Reading a nanobody interface on RNA polymerase subunit omega

The target is the omega subunit of DNA-directed RNA polymerase from Verrucomicrobiota, possibly just one domain of it. The site spans helices and neighbouring loops, including a proline-rich tail. All structures and binding effects here are computed rather than measured, and could be mistaken.

Target sequence: MRNDYLQSALQVIDDPNILVNVVSRRVKQLKRGFRPLVVSLEKLSPTDIALREIAEGRITYALPRQDPPPRGGNPPVWPPDPNPGLPSPS

Starting binder, a 117-residue nanobody: EVQLVESGGGLVQPGGSLRLSCVGSGRTSSIYFTGWYRQAPGQEPEFLARIARSGKIKYADSVKGRFTISRDLAKSTVYLQMDYLKPEDTAVYYCNALITDPLFIAWGQGTQVTVSS

Modelled complex:
């Protein structure tokens, strides 16, 4: 685990308990073959990928969304789902 | 369940100002942070600002000094004051919230901001 990535991620999510939950969820997705949302010339571990995604503000695209409320007007589809095939939260 | 509704968008001349509002309802006590993002056509969404439950604030470098995030806890509302607006700021602006227990992101519907002379 890169300490510089950890420190940058803590600037975004400064509660370690919440950070661990977010990283753990994203690591599970990455191990299932979901596409990383960051570009690196190095091979990064799933943990380091997740930390960089948090630091770069991309993690919100990978977390499950709250289901929309039942209404006559659905919200528009965005932001785009950068992880096609990620199951909806249930 | 958390619902977020953005408002305050519109058409403004370059150099002008707008204040966006993100009104939350439902389980707002479960919100860890509220953030503002924008997306122009054909672009990836761009992070702008975030205010955590603790009051800690983060801005993207691209808007630091021009945009100010604030909140009114009594109204469950987070604001984005946007000053010195440029045509490049034209986009749909969204608020979101990171919700804990369980861990989810709630997104608002978006509000259009157009900066045009």
């Amino acid at each position: 685990m890169r300490n510089d990535y950890l420190q940058s991620a803590l600037q975004v999510i400064d509660d370690p308990n919440i950070l661990v939950n977010v990283v753990s969820r994203r690591v599970k997705q990455l191990k299932r073959g979901f596409r990383p949302l960051v570009v690196s010339l190095e091979k990064l571990s799933p943990t380091d990928i997740a930390l960089r995604e948090i630091a770069e503000g991309r993690i919100t695209y990978a977390l499950p969304r709250q289901d929309p409320p039942p209404r006559g007007g659905n919200p528009p589809v965005w932001p785009p789902d950068p992880n096609p095939g990620l199951p909806s939260p249930s | 369940e958390v619902q977020l509704v953005e408002s305050g968008g519109g058409l403004v001349q370059p150099g002008g100002s707008l204040r966006l509002s993100c009104v939350g309802s439902g389980r707002t006590s479960s919100i860890y942070f509220t953030g503002w993002y924008r997306q122009a056509p054909g672009q990836e969404p761009e992070f702008l600002a975030r205010i955590a439950r603790s009051g800690k604030i983060k801005y993207a470098d691209s808007v630091k000094g021009r945009f100010t995030i604030s909140r009114d806890l009594a109204k469950s509302t987070v604001y984005l004051q946007m000053d010195y607006l440029k045509p490049e700021d034209t986009a749909v602006y969204y608020c979101n919230a990171l919700i804990t227990d369980p861990l989810f992101i709630a997104w608002g519907q978006g509000t259009q901001v157009t900066v045009s002379s």

Numbering is sequential along each chain, not by an antibody scheme. Mutations are always in the binder, whose recognition loops are CDR1, CDR2 and CDR3. Each candidate is built from and compared with the baseline, the best design so far.

Could p.Ala52Leu + p.Lys58Asn + p.Asn96Tyr give the binder a tighter hold? Ala52 and Lys58 in CDR2 have no steady contacts, and Asn96 in CDR3 grazes target Thr60.

Prediction: Yes, a tighter hold, and this becomes the baseline. Leu52 packs on target Asp14, Asn58 brushes target Gln11 and Val12, and Tyr96 packs on target Thr60. Binder Ser54 and Lys56 gain hydrogen bonds to target Asp14 and Gln11, respectively. Fuller CDR2 engagement may explain the gain, though no mutation is isolated.

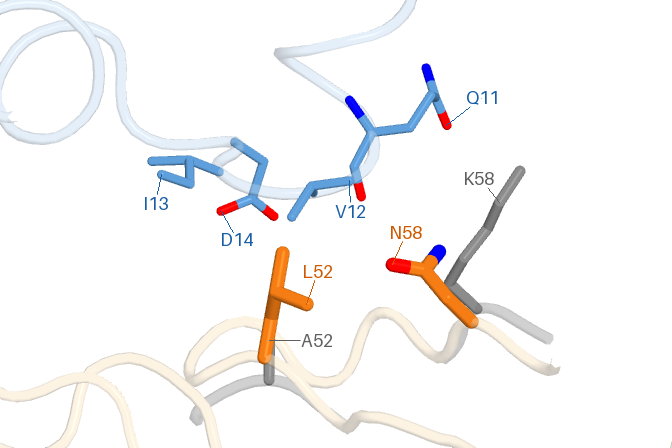
Mutations p.Ala52Leu + p.Lys58Asn near target Gln11 to Asp14, with old side chains gray, new ones orange and target residues blue. Dashes in these pictures mark polar contacts in a single prediction; the discussion ignores those that don't recur across predictions.

Does p.Tyr32His + p.Phe104Arg undermine what the baseline does well? Tyr32 in CDR1 packs on target Ile13, Asp15 and Ile18, hydrogen-bonding to Asp14 and the backbone there. Phe104 in CDR3 packs on target Pro64 and Gln66.

Prediction: No, it builds on it, and both mutations carry forward. His32 releases target Asp15 but keeps the other partners. Arg104 preserves the packing, despite a like charge nearby at target Arg25. Binder Glu44 gains a salt bridge to target Arg58, and binder Leu98 and Ala106 gain packing. The compact histidine may let the binder settle better, but either mutation could be responsible.

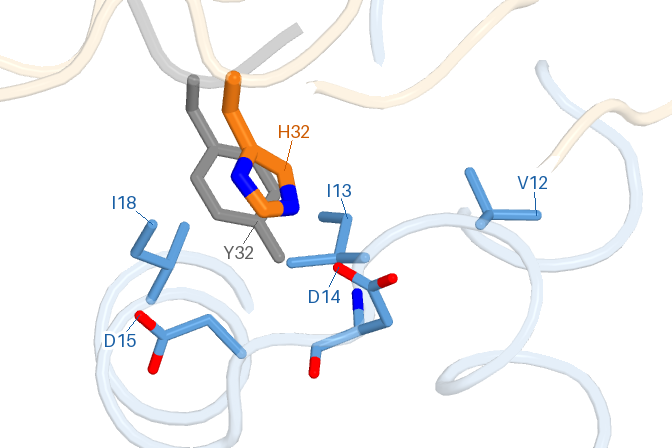
Mutation p.Tyr32His beside target Ile13, Asp14, Asp15 and Ile18.

What is the expected effect of p.His32Tyr + p.Lys56Ser? His32 sits against target Ile13, Asp14 and Ile18, while Lys56 in CDR2 packs on and hydrogen-bonds to target Gln11.

Prediction: Expected to diminish binding. The binder adopts another pose, with Tyr32 on target Leu6 and Leu10 and Ser56 making no steady contact. Tyrosine fits the original site in earlier designs, so losing lysine's reach may contribute.

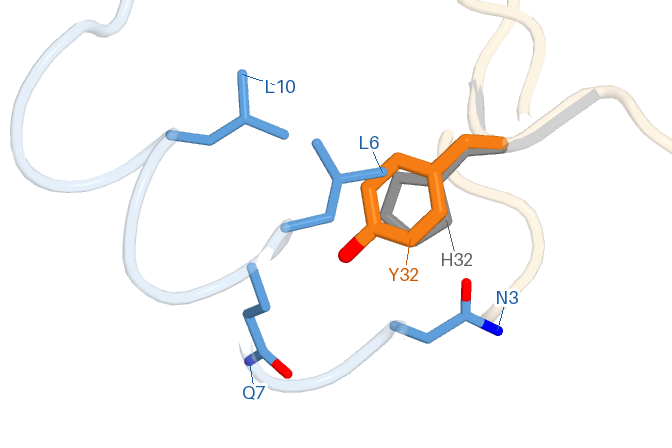
Mutation p.His32Tyr, binders superimposed, with target Asn3, Leu6, Gln7 and Leu10.

Is p.Leu52Asp + p.Asn58Leu + p.Ala106Asn neutral for binding? Leu52 packs on target Asp14, Asn58 now hydrogen-bonds to the backbone of target Gln11, and Ala106 in CDR3 packs on target Gln66.

Prediction: No, it is strongly detrimental. In a different pose, Asp52 only grazes target Gln7, and the other new residues lack steady partners. Aspartate could be repelled by target Asp14, and leucine's side chain cannot replace asparagine's hydrogen bond.

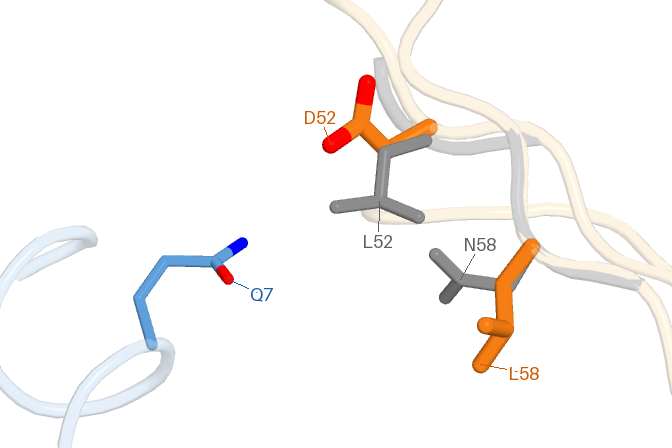
Mutations p.Leu52Asp + p.Asn58Leu, binders superimposed, with target Gln7.

Would you expect p.Tyr96Asn to destabilise the complex? Tyr96 packs on target Thr60.

Prediction: No, the complex is likely stabilised, and this becomes the baseline. Asn96 hardly reaches target Thr60, but binder Phe33 now packs there. In the framework, Gln39 hydrogen-bonds to the backbone of target Asp81, and Pro45 packs on that residue. The smaller side chain probably lets its neighbours approach, suggesting that the first candidate gains despite its tyrosine.

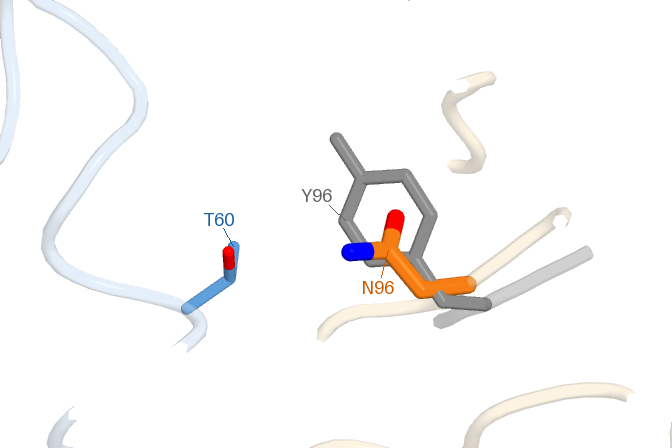
Mutation p.Tyr96Asn beside target Thr60.

Could p.Leu103Ile tighten the hold? Leu103 in CDR3 packs on Asn21 and Val22 of a target helix.

Prediction: No, the hold stays similar, and the baseline stands. Ile103 keeps that packing and adds target Leu63. Framework contacts trade target Asp81 for Pro76 and Trp78. This patch seems to accept either hydrophobic shape.

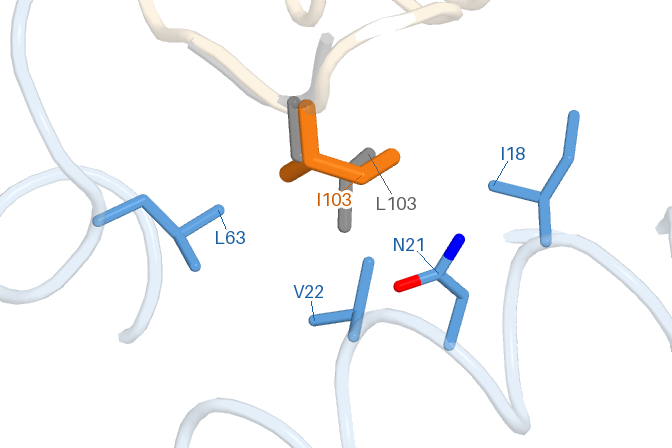
Mutation p.Leu103Ile among target Ile18, Asn21, Val22 and Leu63.

Does p.Phe33Tyr + p.Leu52Val + p.Leu98Met undermine the baseline? Phe33 in CDR1 packs on target Thr60, Leu52 on target Val12 and Asp14, and Leu98 in CDR3 on target Ile13.

Prediction: Yes, it undermines binding. Tyr33 moves to target Val12, Val52 keeps only that same partner, and Met98 touches target Ile13 and Leu63. Binder His32 stops hydrogen-bonding to target Asp14. A looser grip around that aspartate may be the cost.

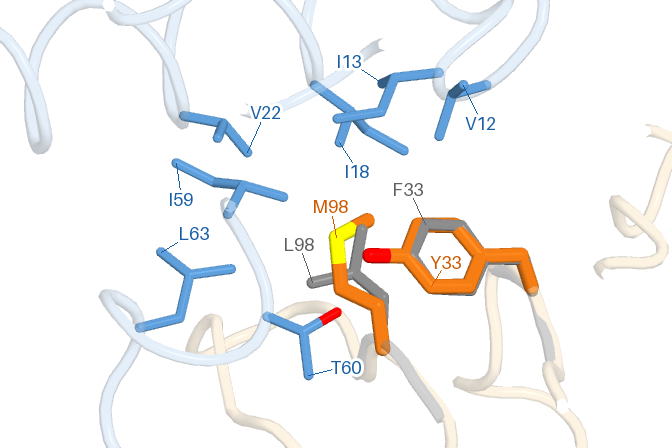
Mutations p.Leu98Met + p.Phe33Tyr near target Val12, Ile13, Thr60 and Leu63.

How should p.Phe33Tyr + p.Leu52Phe + p.Thr100Asn affect binding? Phe33 rests on target Thr60, Leu52 on target Val12 and Asp14, and Thr100 in CDR3 on target Ile18.

Prediction: Expected to diminish binding greatly. No reliable pose emerges, so contacts cannot explain the result. Added bulk or greater polarity beside target Ile18 might be at fault.

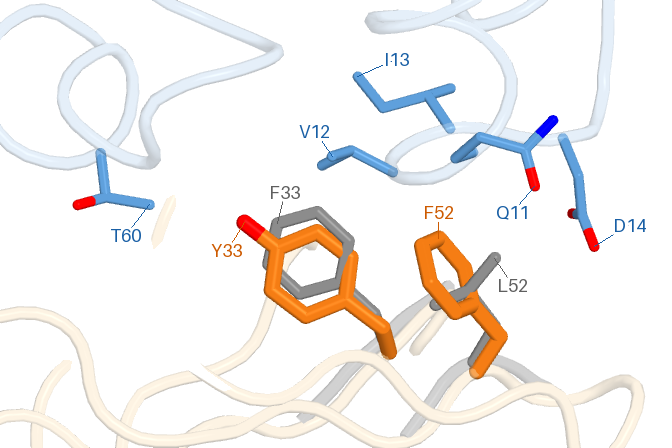
Mutations p.Leu52Phe + p.Phe33Tyr, overlaid on the baseline pose, with target Val12, Asp14 and Thr60.

Is p.His32Tyr + p.Arg104Asp + p.Ile105Val a neutral change? His32 engages target Ile13, Asp14 and Ile18, and Arg104 lies on target Pro64 and Gln66. Ile105 in CDR3 packs on target Thr60 and Leu63 and pairs backbone to backbone with target Pro64 and Gln66.

Prediction: No, it is very detrimental. The pose shifts, and although Tyr32 recovers its original contacts, Asp104 only skims target Pro64. Val105 keeps the packing without the backbone pairing, and binder Val2 loses its hydrogen bond to target Gln66. Release of this target loop probably outweighs removing the like charge near target Arg25.

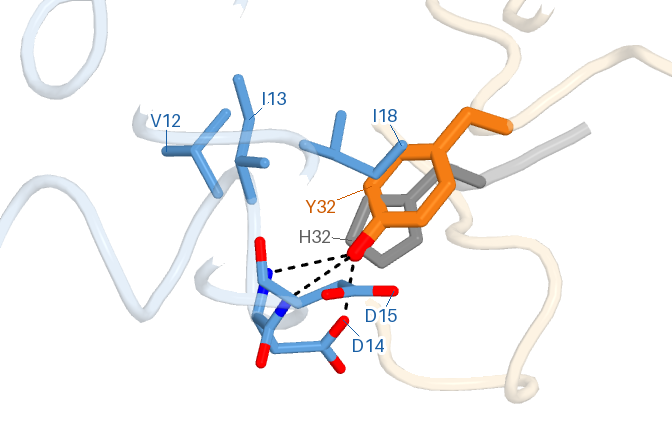
Mutation p.His32Tyr with target Ile13, Asp14, Asp15 and Ile18.

Would p.Ser54Asn + p.Ile99Lys + p.Arg104Val destabilise the complex? Ser54 in CDR2 hydrogen-bonds to target Asp14. Ile99 in CDR3 packs on target Gln66, as does Arg104, which also covers target Pro64.

Prediction: Yes, it is likely destabilised severely. Asn54 and Val104 keep their partners, and Lys99 hydrogen-bonds to target Gln66. However, binder His32 and Gln39 lose their hydrogen bonds to target Asp14 and Asp81. These losses may contribute, but do not clearly explain so large a drop.

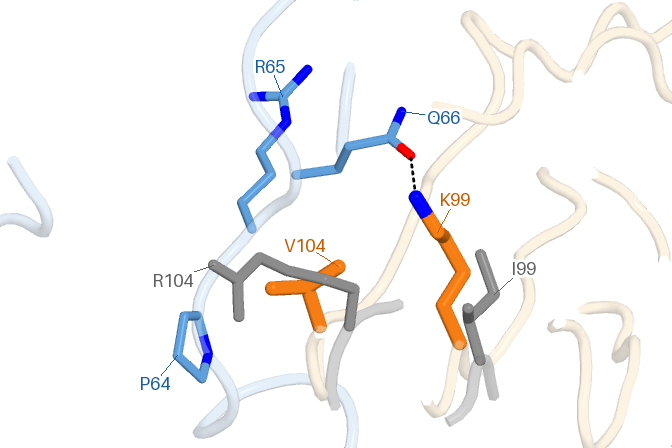
Mutations p.Arg104Val + p.Ile99Lys beside target Pro64, Arg65 and Gln66.

Could p.Thr100Ile + p.Leu103Ile strengthen the hold? Thr100 packs on target Ile18, and Leu103 on target Asn21 and Val22.

Prediction: No, the hold is much the same, leaving the baseline unchanged. Ile100 stays on target Ile18, while Ile103 trades target Asn21 for Leu63, and framework contacts slide along the tail. Isoleucine shares threonine's branching, so the hydroxyl at position 100 appears dispensable.

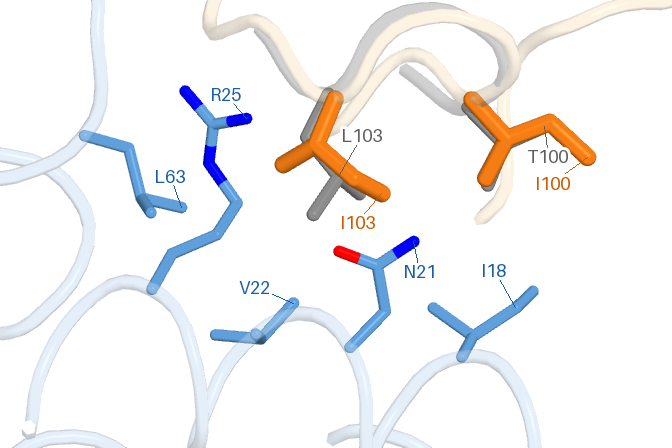
Mutations p.Leu103Ile + p.Thr100Ile near target Ile18, Asn21, Val22 and Leu63.

Does p.Ile99Leu + p.Leu103Ile undercut the baseline? Ile99 lies against target Gln66, and Leu103 against target Asn21 and Val22.

Prediction: No, it keeps pace, without replacing the baseline. Leu99 just brushes target Gln66, Ile103 packs on target Val22 and Leu63, and the tail contacts rearrange again. Close packing from position 99 seems optional.

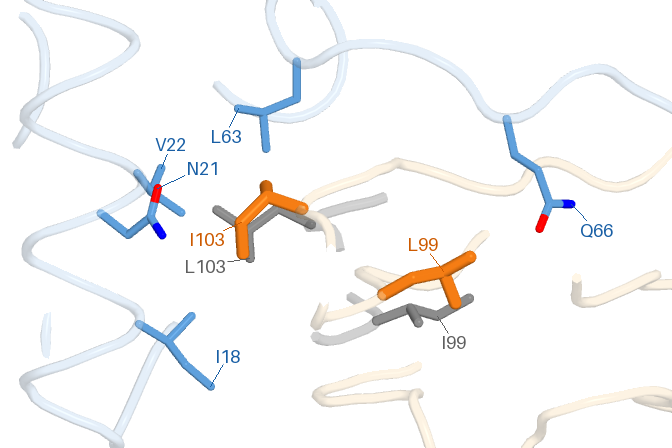
Mutations p.Leu103Ile + p.Ile99Leu near target Val22, Leu63 and Gln66.

What effect is expected from p.His32Arg + p.Arg50Ile + p.Ser54Tyr? His32 and Ser54 both hydrogen-bond to target Asp14, His32 also packs on target Ile13 and Ile18, and Arg50 in CDR2 packs on target Val12.

Prediction: Expected to weaken binding sharply. The binder cannot be placed with confidence. Arginine and tyrosine may be too large to replace the compact partners of target Asp14, though the loss of Arg50 could also matter.

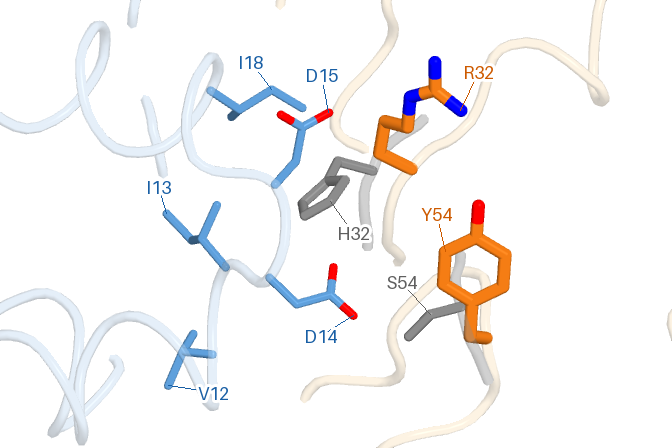
Mutations p.His32Arg + p.Ser54Tyr, overlaid near target Val12, Ile13, Asp14 and Ile18.

Is p.His32Tyr + p.Asn58Tyr + p.Arg104Gly neutral? His32 contacts target Ile13, Asp14 and Ile18, Asn58 bonds to the backbone of target Gln11, and Arg104 packs on target Pro64 and Gln66.

Prediction: No, it is highly detrimental. The binder relocates, putting Tyr32 on target Leu6 and Leu10. Tyr58 finds no steady partner, and Gly104 barely reaches target Val20. Disturbing separate anchors together probably costs the original pose.

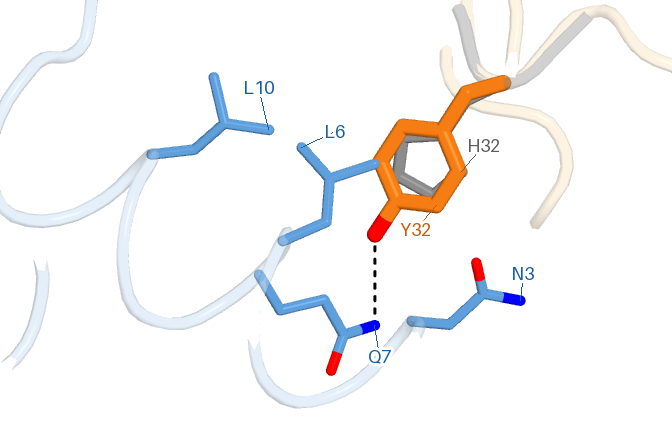
Mutation p.His32Tyr in superimposed binders, with target Asn3, Leu6, Gln7 and Leu10.

Would you expect p.Leu52Tyr + p.Arg53Gly + p.Leu103Ala to destabilise the complex? Leu52 packs on target Val12 and Asp14, Arg53 in CDR2 has no steady contact, and Leu103 packs on target Asn21 and Val22.

Prediction: Yes, it is likely much less stable. Gly53 remains uninvolved, while the others keep their packing partners. Tyr52 adds hydrogen bonds to the backbone of target Gln11 and Val12, and Ala103 bonds through its own backbone to target Asn21 and Arg25. Binder His32, Tyr37 and Gln39 lose bonds to the target backbone. The new bonds may not repay those losses, reduced hydrophobic bulk at 103 and glycine's flexibility.

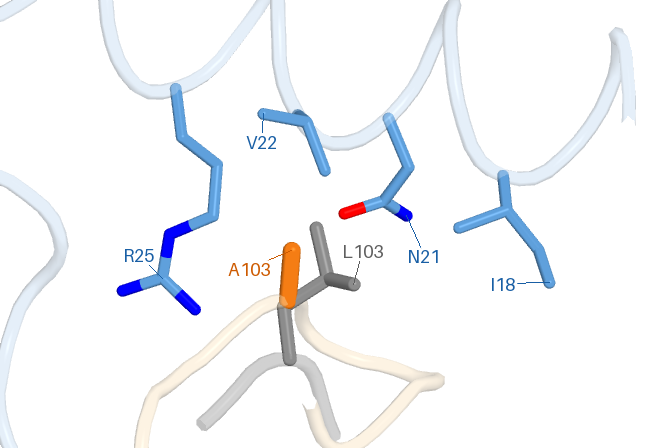
Mutation p.Leu103Ala with target Ile18, Asn21, Val22 and Arg25.

Could p.Ile105Leu give a tighter hold? Ile105 packs on target Thr60 and Leu63, and its backbone pairs with target Pro64 and Gln66.

Prediction: No, a far looser hold. Leu105 retains all these contacts, while binder Gln39 loses target Pro80 and Asp81, and binder Pro45 loses target Tyr61. Similar Gln39 losses are tolerated in other candidates, so the contacts explain little. Isoleucine's exact shape may seat the binder better.

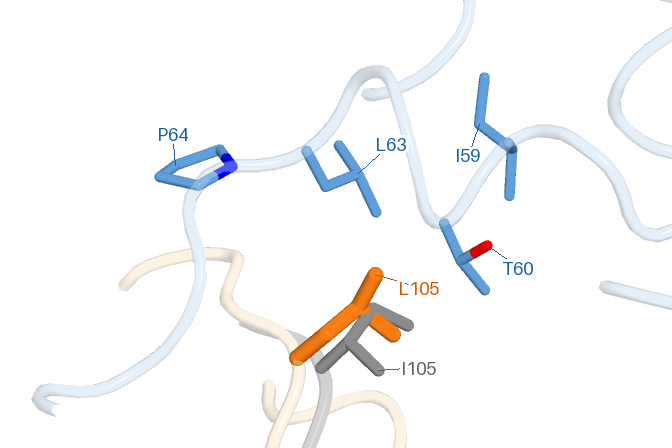
Mutation p.Ile105Leu near target Ile59, Thr60, Leu63 and Pro64.

Does p.Leu98His undermine the baseline? Leu98 packs on target Ile13.

Prediction: Yes, it undermines binding badly, leaving no dependable pose. A rigid, polar ring probably suits this hydrophobic spot poorly.

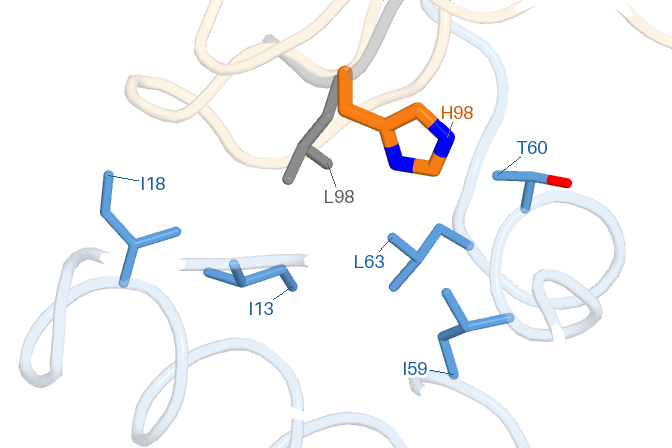
Mutation p.Leu98His, overlaid on the baseline pose, among target Ile13, Ile18, Ile59, Thr60 and Leu63.

The best design overall is the fifth candidate, which differs from the start by p.Tyr32His + p.Ala52Leu + p.Lys58Asn + p.Phe104Arg. It is predicted to bind far better than the start, with moderate confidence in the modelled interface.

Final binder sequence: EVQLVESGGGLVQPGGSLRLSCVGSGRTSSIHFTGWYRQAPGQEPEFLARILRSGKINYADSVKGRFTISRDLAKSTVYLQMDYLKPEDTAVYYCNALITDPLRIAWGQGTQVTVSS

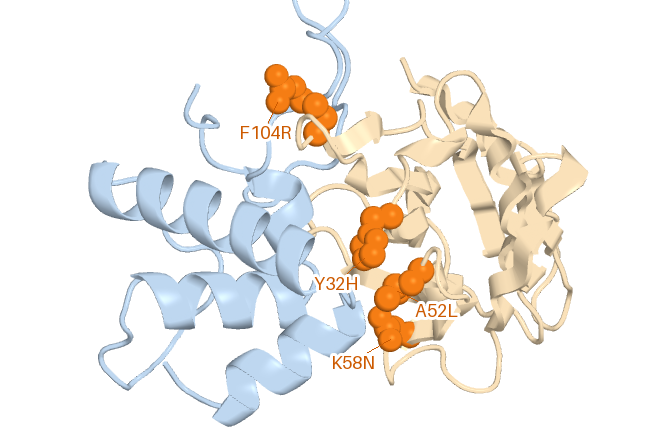
The whole final complex, with the target pale blue, the binder pale orange and side chains that differ from the start as orange spheres.

The predictions favor a binder that grips the target from Gln11 to Ile18 and from Thr60 to Gln66, with its framework against the proline-rich tail. Single mutations give the clearest guidance for the binder: leucine over histidine at 98, isoleucine over leucine at 105, and compact asparagine over tyrosine at 96. Position 103 accepts leucine or isoleucine, and the tail contacts can rearrange at little predicted cost.

Combined mutations suggest, less firmly, keeping binder His32 and Ser54 as compact hydrogen-bond partners for target Asp14, with Leu52 packed alongside, and binder Lys56 and Asn58 as polar partners for target Gln11. They also favor a long side chain at 104 over target Pro64 and Gln66, and preserved backbone pairing at 105. The predictions discourage acidic or aromatic residues at 52, bulky replacements around target Asp14, and shortening 103 or 104, even when the candidate gains hydrogen bonds elsewhere.